# Antibody Fv variants against a Pseudomonadota CBS domain-containing protein

The target, a CBS domain-containing protein from Pseudomonadota (residues unprefixed): MLVREILRVKGGALYTTTPGQKLPAVIDAMAELDVGSLVVMDEGRMVGIVTFREVIKAMQAGNPDLQVSDFMVADPVTAFPDMEANSLRRLMIEKHSRYLPVLVQGQLLGVISFLDVAKAVLEEQTLENTLLKNYIKNWPEEARS

The starting Fv, numbered sequentially along its heavy (H:) and light (L:) chains: VH: QVQLQESGPGLVKPSETLSLTCTVSGFSLLYNQLHWVRQAPGKGLEWLGVINGGSFPNYNTPFTSRLTISVDTSKNQFSLKLSSVTAADTAVYYCARNEEYVLQHWGQGTLVTVSS VL: EIVLTQSPDFQSVTPKEKVTITCRASQSIYDELHWYQQKPDQSPKLLIKHATTLQSGIPSRFSGSGSGTDFTLTINSLEAEDAATYYCQQTYILDYTFGQGTKLEIK

A model of the two together, with the target as the first chain:
């Protein structure tokens, strides 16, 4: 299963913010949109990502004038649409990343969460188990003995 | 029920700005990729651009200097503005909603004629 | 820019016959190719998404095949209502592009 297929199920919406946006507005946006991450865009280019983790850490400072550029993950680890879901799962674990932007030829296509990947991998394994069980049921009797 | 409907003037003078709106229902403007596509009389379909997440547009390269796509969530509308129009901009203009990275839902289209 | 080239530009066909329309991409677009039908004075209507997946509500006589650069729309038994213009579209990379169209008419 490819990353592009996971994105299709998820839909095409992109949730973004800018480097100059303030922390309270980011909190309000994430709450209103019900999302765990925002991609940080500057002049049409992805420059970072903000997740729950970055927001929580920024809230500890107690400064409502913090800007996204002050607390974002700059130049985040990214994925590509032709990556296998299991490879992406391993990358996310290795890099300790719960959200990865997906790029194609430098253009932002979407964002994948670890939950998105886990659901896809689990569904793929369930299908494989079903197919294997059906194959075993149809084996010749001499193969069983 | 997903619905999209284009509206705007049917006639625009050369060198002026073409301004269209698409009124939507049945989905969130902020959670969708929303597109404009046009079709000149007797010609094929031409993709103009998309707005992502209500605030991040991407425009077809020839239109980058003339095209603006924006969202007004208070009115359930997204809009297209095309500046410095010529007769070549005469077309039926469609708004469309992306689902699964494909233009699954289309408005009925509105003809805009650019003429003196 | 990814150029999509459809063939033929125009075809006059007899009812009940099999019709094949092709779309060739200037580079690999994997399965990110979609087919639309447009009748006169109507909006385009999605037929096939992601090269091979039939859209809900579309008759089973329509099918899509291909991947990479070469794609095919097939109408297995043409009906009179299938007279229309057909477009392929890629959504692999911005700028999104359409093929030039294929017009089908009934003999």
């Amino acid at each position: 299963m490819l990353v592009r297929e996971i994105l299709r199920v998820k839909g095409g919406a992109l949730y973004t913010t800018t480097p100059g946006q303030k922390l309270p507005a980011v909190i309000d946006a994430m709450a209103e949109l019900d999302v765990g991450s925002l991609v940080v865009m500057d002049e049409g280019r992805m420059v970072g990502i903000v997740t729950f983790r970055e927001v929580i850490k920024a809230m500890q400072a107690g400064n409502p004038d913090l800007q996204v550029s002050d607390f974002m993950v700059a130049d985040p680890v990214t994925a590509f649409p032709d990556m296998e879901a299991n490879s992406l799962r391993r990358l996310m674990i290795e890099k300790h990343s719960r959200y990865l932007p997906v790029l194609v030829q430098g253009q932002l296509l979407g964002v994948i969460s670890f939950l998105d990947v886990a659901k896809a991998v689990l569904e793929e394994q369930t299908l494989e188990n079903t197919l294997l069980k059906n194959y075993i049921k149809n084996w010749p009797e001499e193969a069983r003995s | 029920q997903v619905q999209l409907q284009e509206s705007g003037p049917g006639l625009v003078k050369p060198s002026e700005t073409l301004s269209l709106t698409c009124t939507v229902s049945g989905f969130s403007l902020l959670y969708n990729q929303l597109h404009w596509v046009r079709q000149a009389p007797g010609k094929g379909l031409e993709w103009l651009g998309v707005i992502n997440g209500g605030s991040f547009p991407n425009y077809n390269t020839p239109f980058t200097s003339r095209l603006t796509i924006s969202v007004d969530t208070s009115k359930n509308q997204f809009s297209l503005k095309l500046s410095s129009v010529t007769a070549a901009d005469t077309a039926v203009y469609y708004c469309a909603r992306n689902e699964e990275y494909v233009l699954q839902h289309w408005g009925q289209g509105t003809l805009v004629t650019v003429s003196s | 820019e990814i150029v999509l080239t459809q063939s033929p530009d125009f075809q006059s066909v007899t009812p009940k016959e099999k019709v094949t329309i092709t779309c060739r991409a200037s580079q690999s677009i994997y399965d990110e190719l979609h087919w639309y039908q447009q009748k006169p004075d109507q909006s385009p209507k999605l037929l096939i998404k992601h090269a091979t997946t039939l859209q809900s509500g579309i008759p089973s006589r329509f099918s899509g095949s291909g991947s990479g650069t070469d794609f095919t729309l097939t109408i297995n038994s043409l009906e009179a209502e299938d007279a229309a213009t057909y477009y392929c579209q890629q959504t692999y990379i911005l700028d999104y592009t359409f093929g030039q169209g294929t017009k089908l008419e009934i003999k």

All structures and binding effects described here were computed rather than measured.

## The heavy-chain loops and their light-chain partners

The H:N52D + H:Y101W + L:D31T mutant, modelled with the target, appeared to be a far weaker binder than the starting design, which remained the template for further changes. Originally, H:Asn52 rested on Leu14 and L:Asp31 formed a salt bridge with Arg8. H:Tyr101 lay among Leu7, Arg8, Gly11, Gly12 and Leu109, hydrogen-bonding to the Gly11 and Leu109 backbones. The mutant could not be placed reliably. Losing the charge pair or enlarging the ring may have hurt, but no change was isolated.

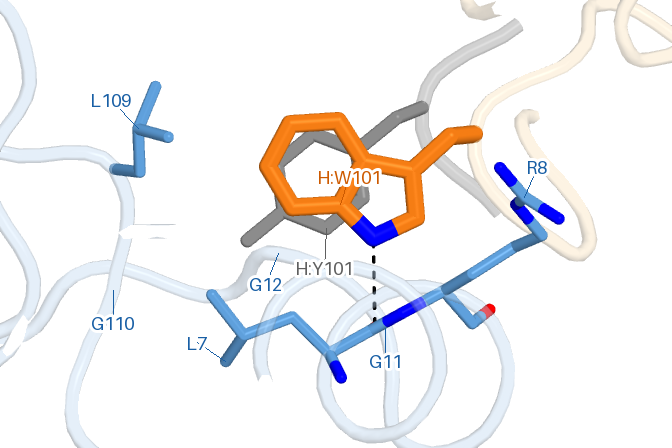
H:Y101W near target Leu7, Arg8, Gly12 and Leu109, with the old side chain gray, the new one orange and target residues blue. These views use one predicted model apiece and draw its polar contacts as dashes; only those that persist from model to model count as bonds in the text.

With H:Y31K in place, the target was predicted to be held far more tightly, and this mutant became the template. The tyrosine had leaned on Tyr15 and Leu33 and hydrogen-bonded to the Leu33 backbone; lysine kept only the bond. Meanwhile, H:Asn52 reached Ala13, H:Phe56 traded Gly44 for Leu14 and Thr16, and H:Tyr101 lost its contacts with Gly11. Replacing a rigid ring with a slender, flexible side chain may have let CDR-H2 settle more favorably.

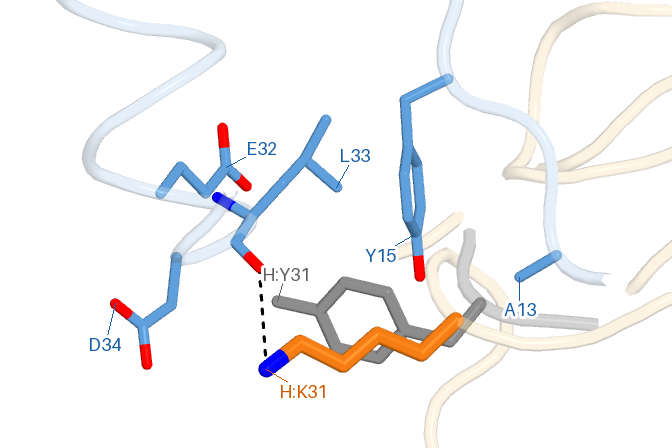
H:Y31K beside target Tyr15, Glu32, Leu33 and Asp34.

The H:G53V mutant was built from this template and was computed to be a far weaker binder. Glycine and valine alike only grazed Leu14 and Tyr15. Although H:Ser55 gained a hydrogen bond to Thr16, H:Asn52 lost its bond to the Gly12 backbone and H:Phe56 came away from Leu14 and Thr16. Valine permits fewer backbone conformations than glycine, so it plausibly distorted the loop.

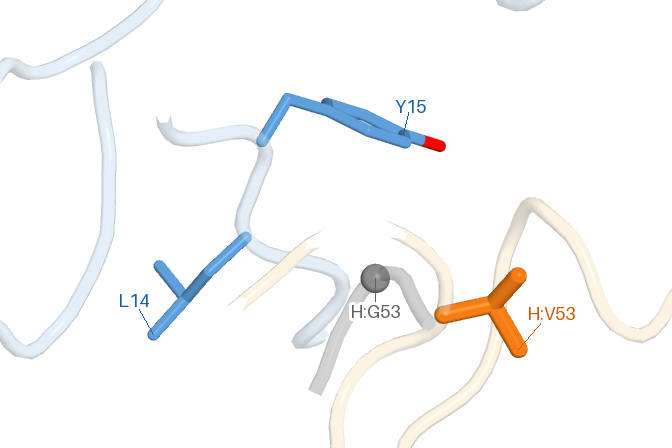
H:G53V beside target Leu14 and Tyr15.

H:E100M probably impaired binding severely, according to the prediction. Both side chains lay against Arg8, but in the mutant H:Asn52 lost its contact with Ala13 and its hydrogen bonds to the Gly12 and Leu14 backbones. Even without a salt bridge, glutamate may have offered Arg8 an attraction that neutral methionine could not. The local contacts did not explain the losses in CDR-H2.

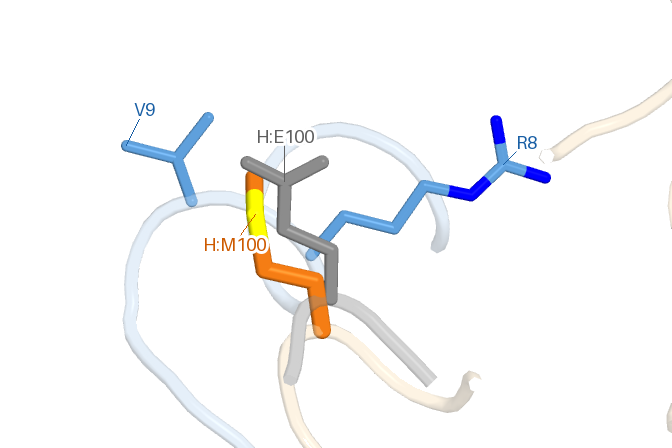
H:E100M beside target Arg8 and Val9.

When the template took on H:L30M + L:D31E + L:Y92E, the predicted result was a large loss of binding. H:Leu30 had touched Leu33, L:Asp31 had paired with Arg8, and L:Tyr92 had covered Val104. No dependable binding geometry emerged for the mutant. A charge beside nonpolar Val104 or an overlong acid at Arg8 could have been costly, though the three effects could not be separated.

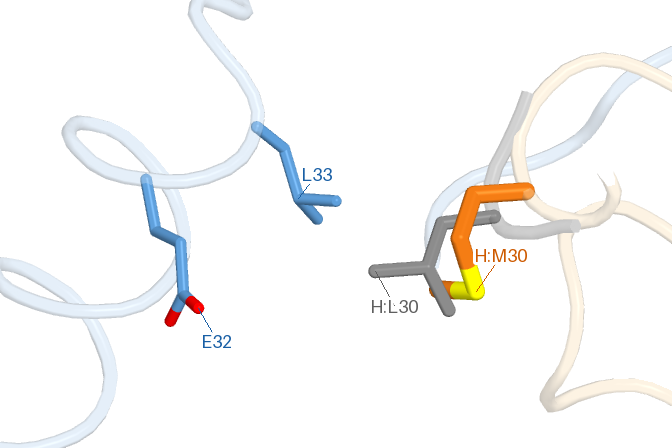
H:L30M beside target Glu32 and Leu33.

## The light chain at target Arg8 and Val104

Modelled in the complex, the L:H50D mutant seemed a far weaker binder. L:His50 had rested against Arg8, whereas the aspartate mutant had no trustworthy placement. An acid facing arginine looks attractive, but L:Asp31, L:Glu32 and H:Glu100 already surrounded Arg8, and another might have crowded like charges together.

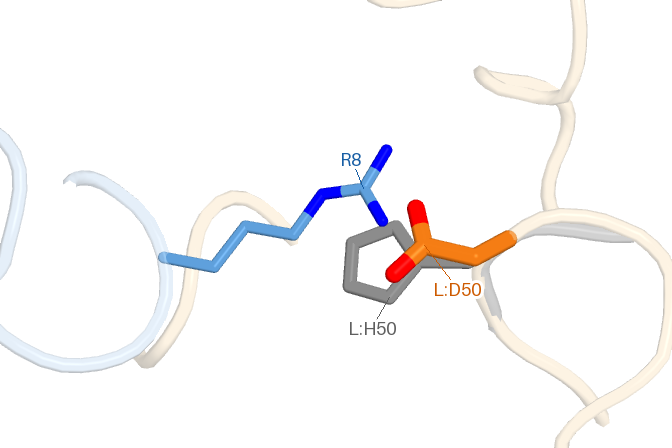
L:H50D, overlaid on the template's pose, beside target Arg8.

With L:H50W in place, the target was expected to be held far more weakly. This change also replaced the histidine lying against Arg8, and the model was too uncertain to show new contacts. Tryptophan often stacks well on arginine, but may have been too bulky here. Together, the two substitutions suggested a site suited to histidine's compact, polar ring.

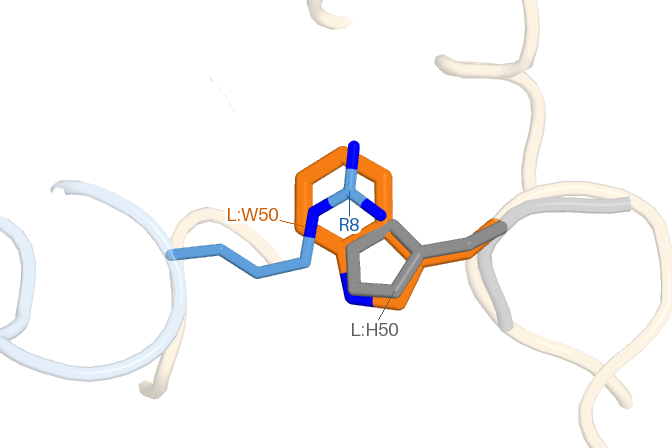
L:H50W beside target Arg8.

The L:I93L mutant, built from the same template, was predicted to be the stronger binder, and the change was carried forward with H:Y31K. Isoleucine had contacted Gln105 and Gln107, while leucine contacted Val104 and Gln105. Moving the branch point one carbon outward preserved size and hydrophobicity, and apparently gave a better fit against nonpolar Val104.

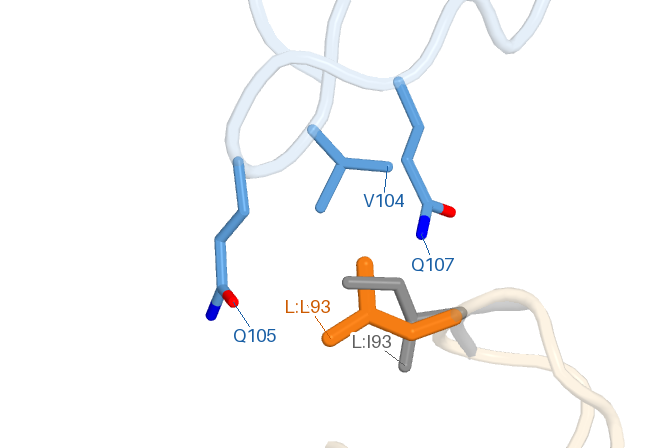
L:I93L among target Val104, Gln105 and Gln107.

L:Y92W likely weakened binding, as modelled. Tryptophan kept the tyrosine's contact with Val104 and added one with Pro81, so the contacts alone did not explain the decline. The larger ring may have fitted less comfortably despite touching more of the target.

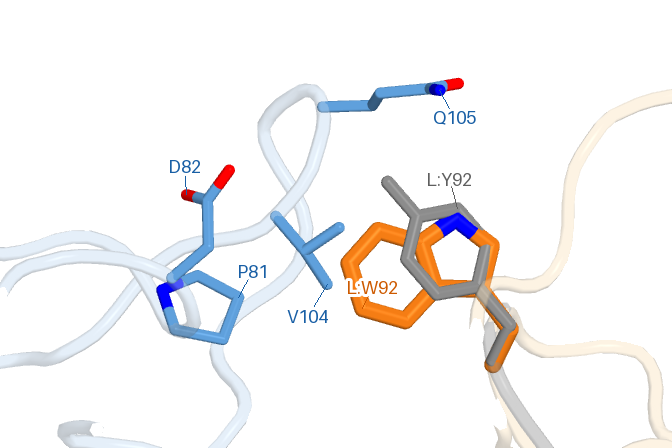
L:Y92W near target Pro81, Asp82, Val104 and Gln105.

## CDR-H2 and the loops around target Arg4 and Arg8

When the template took on H:N52S + H:P57I + L:D95P, the computed result was an improvement in binding, and all three changes entered the template. H:Ser52 kept the asparagine's hydrogen bonds to the Gly12 and Leu14 backbones and its packing against Leu14, giving up Ala13. Positions H:57 and L:95 had no consistent target contact before or after. Elsewhere, H:Ser55 gained bonds to the backbone and side chain of Thr16, and H:Lys31 recovered a bond to the Leu33 backbone that had lapsed in the previous template. Serine's smaller size, or the removal and addition of backbone-restricting prolines, may have improved the loop shapes, but no single change could be credited.

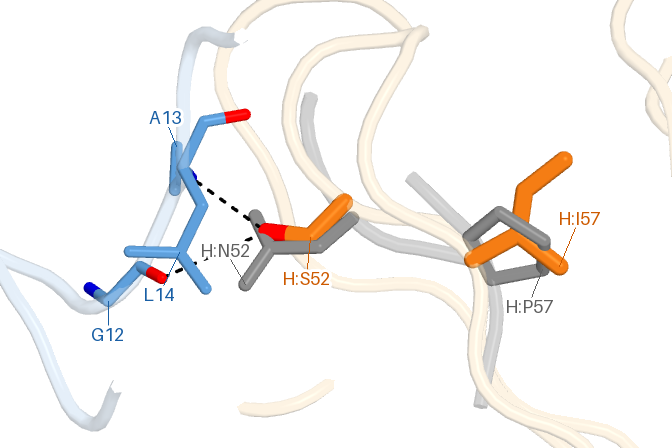
H:N52S + H:P57I with target Gly12, Ala13 and Leu14.

The L:Y30V mutant, modelled with the target, seemed about equal as a binder, and the template kept its tyrosine. That residue had touched Arg4 and Asp82 and hydrogen-bonded to Asp82; valine retained only the Arg4 contact. The Asp82 bond may therefore have been worth little, as is common where water can replace a polar partner.

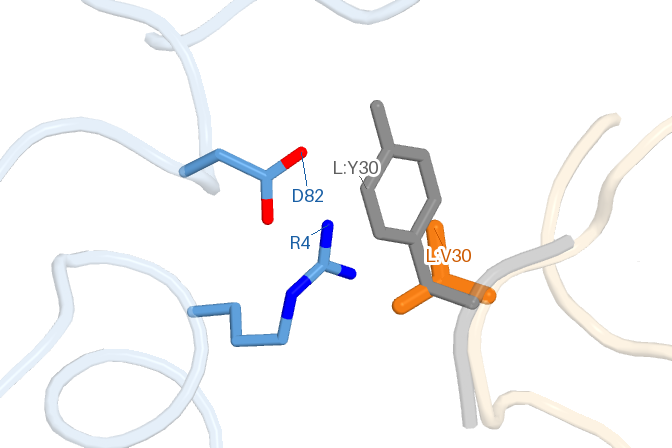
L:Y30V beside target Arg4 and Asp82.

With H:L30I + H:Q33F + H:Y101D in place, the predicted hold on the target was far weaker. In the template, H:Leu30 met Leu33, H:Gln33 hydrogen-bonded to the Gly12 backbone, and H:Tyr101 nestled among Leu7, Arg8, Gly12 and Leu109 while bonding to the Leu109 backbone. The mutant's position on the target was unresolved. Phenylalanine lacks glutamine's hydrogen-bonding amide, and aspartate would put a charge between leucines, but each change's share of the loss remained unknown.

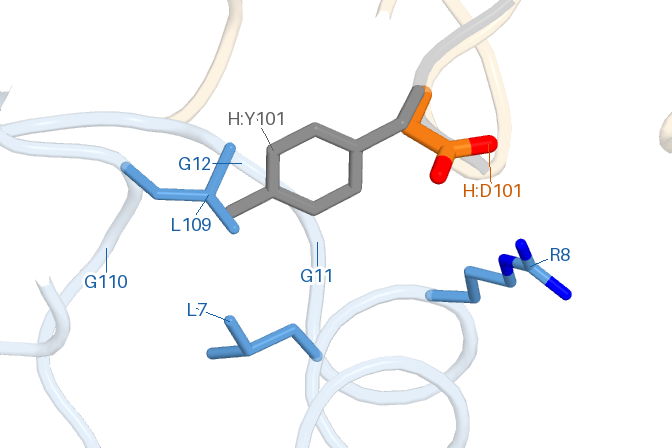
H:Y101D, overlaid on the template's pose, near target Leu7, Arg8, Gly12 and Leu109.

The H:F56G mutant was made from the template and was computed to be the weaker binder. The phenyl ring had spanned Leu14, Thr16, Met41 and Leu108, whereas glycine merely brushed the first two. H:Ser55 also lost its bond to the Thr16 backbone. Removing the ring presumably uncovered a largely hydrophobic patch and loosened the loop.

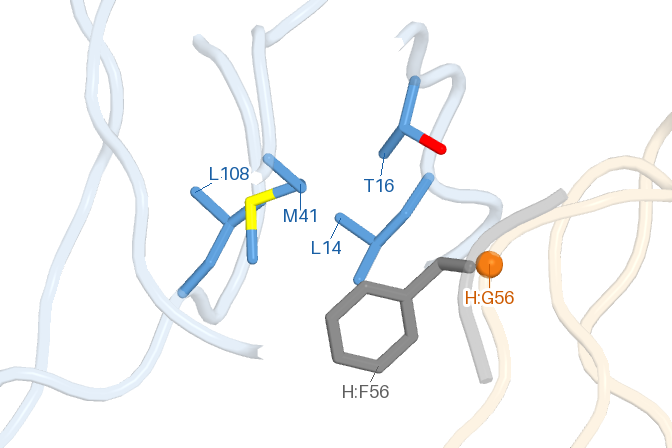
H:F56G facing target Leu14, Thr16, Met41 and Leu108.

H:N32Q + H:S52N + H:F56I probably impaired binding, by the prediction. Either residue at H:32 scarcely reached Ala13, and H:Asn52 kept the serine's bonds while adding contact with Ala13. H:Ile56 retained Leu14 and Thr16 but missed Met41 and Leu108. H:Lys31 and H:Tyr101 gained contact with Tyr15 and Gly11, respectively, while H:Lys31 and H:Ser55 lost their bonds to the target backbone. The shorter reach at H:56 echoed the glycine mutant, although the other changes may have contributed.

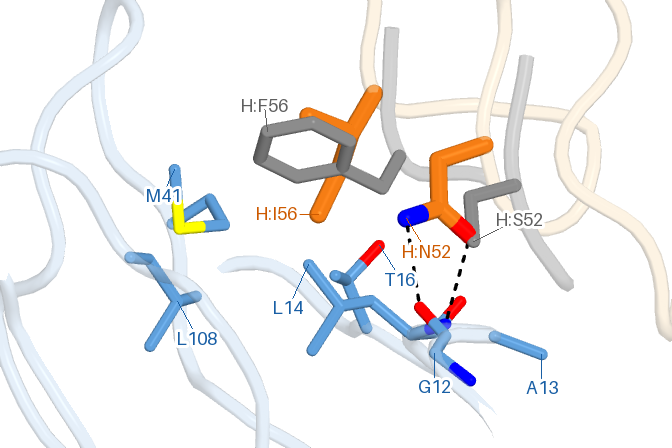
H:S52N + H:F56I near target Gly12, Leu14, Thr16, Met41 and Leu108.

When this later template took on L:H50D, the expected result was a loss of binding, less severe than on the earlier one. Histidine had both touched and hydrogen-bonded to Arg8. Aspartate stayed in contact and formed a salt bridge, but H:Ser52 lost its bond to the Gly12 backbone. The new charge pair perhaps could not repay the cost of stripping water from another acid in an already acidic cluster.

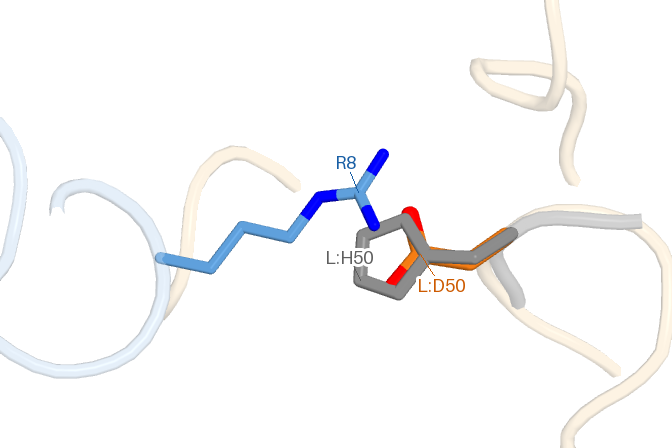
L:H50D facing target Arg8.

## The whole interface

The best design carried H:Y31K + H:N52S + H:P57I + L:I93L + L:D95P. It was predicted to bind far better than the start, and its interface was modelled with confidence.

Its sequence: VH: QVQLQESGPGLVKPSETLSLTCTVSGFSLLKNQLHWVRQAPGKGLEWLGVISGGSFINYNTPFTSRLTISVDTSKNQFSLKLSSVTAADTAVYYCARNEEYVLQHWGQGTLVTVSS VL: EIVLTQSPDFQSVTPKEKVTITCRASQSIYDELHWYQQKPDQSPKLLIKHATTLQSGIPSRFSGSGSGTDFTLTINSLEAEDAATYYCQQTYLLPYTFGQGTKLEIK

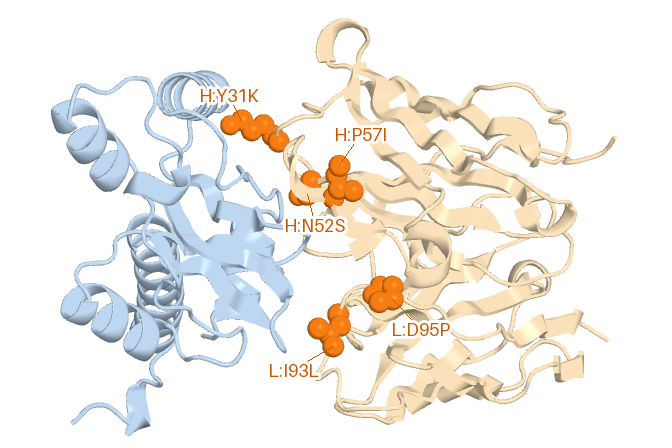
The final complex, with the target pale blue, the binder pale orange and side chains that differ from the start as orange spheres.

On the heavy chain, the predictions favored aromatic rings over two largely nonpolar patches: H:Phe56 across Leu14, Met41 and Leu108, and H:Tyr101 against Leu7 and Leu109, though the latter was never changed alone. They preferred lysine to tyrosine at H:31, next to H:Leu30 on Leu33, and glycine to valine at H:53. Polar H:Gln33, H:Ser52 and H:Ser55 supplied hydrogen bonds to the target backbone at Gly12, Leu14 and Thr16. H:Ser52, H:Ile57 and L:Pro95 were supported only as a set.

Around Arg4 and Arg8, the favored arrangement combined acidic L:Asp31, L:Glu32 and H:Glu100 with the compact ring of L:His50. Val104 was best served by L:Tyr92 and L:Leu93, while L:30 tolerated valine. The predictions argued against neutralizing H:100, adding an acid at L:50, shrinking H:56, or placing tryptophan at L:50 or L:92.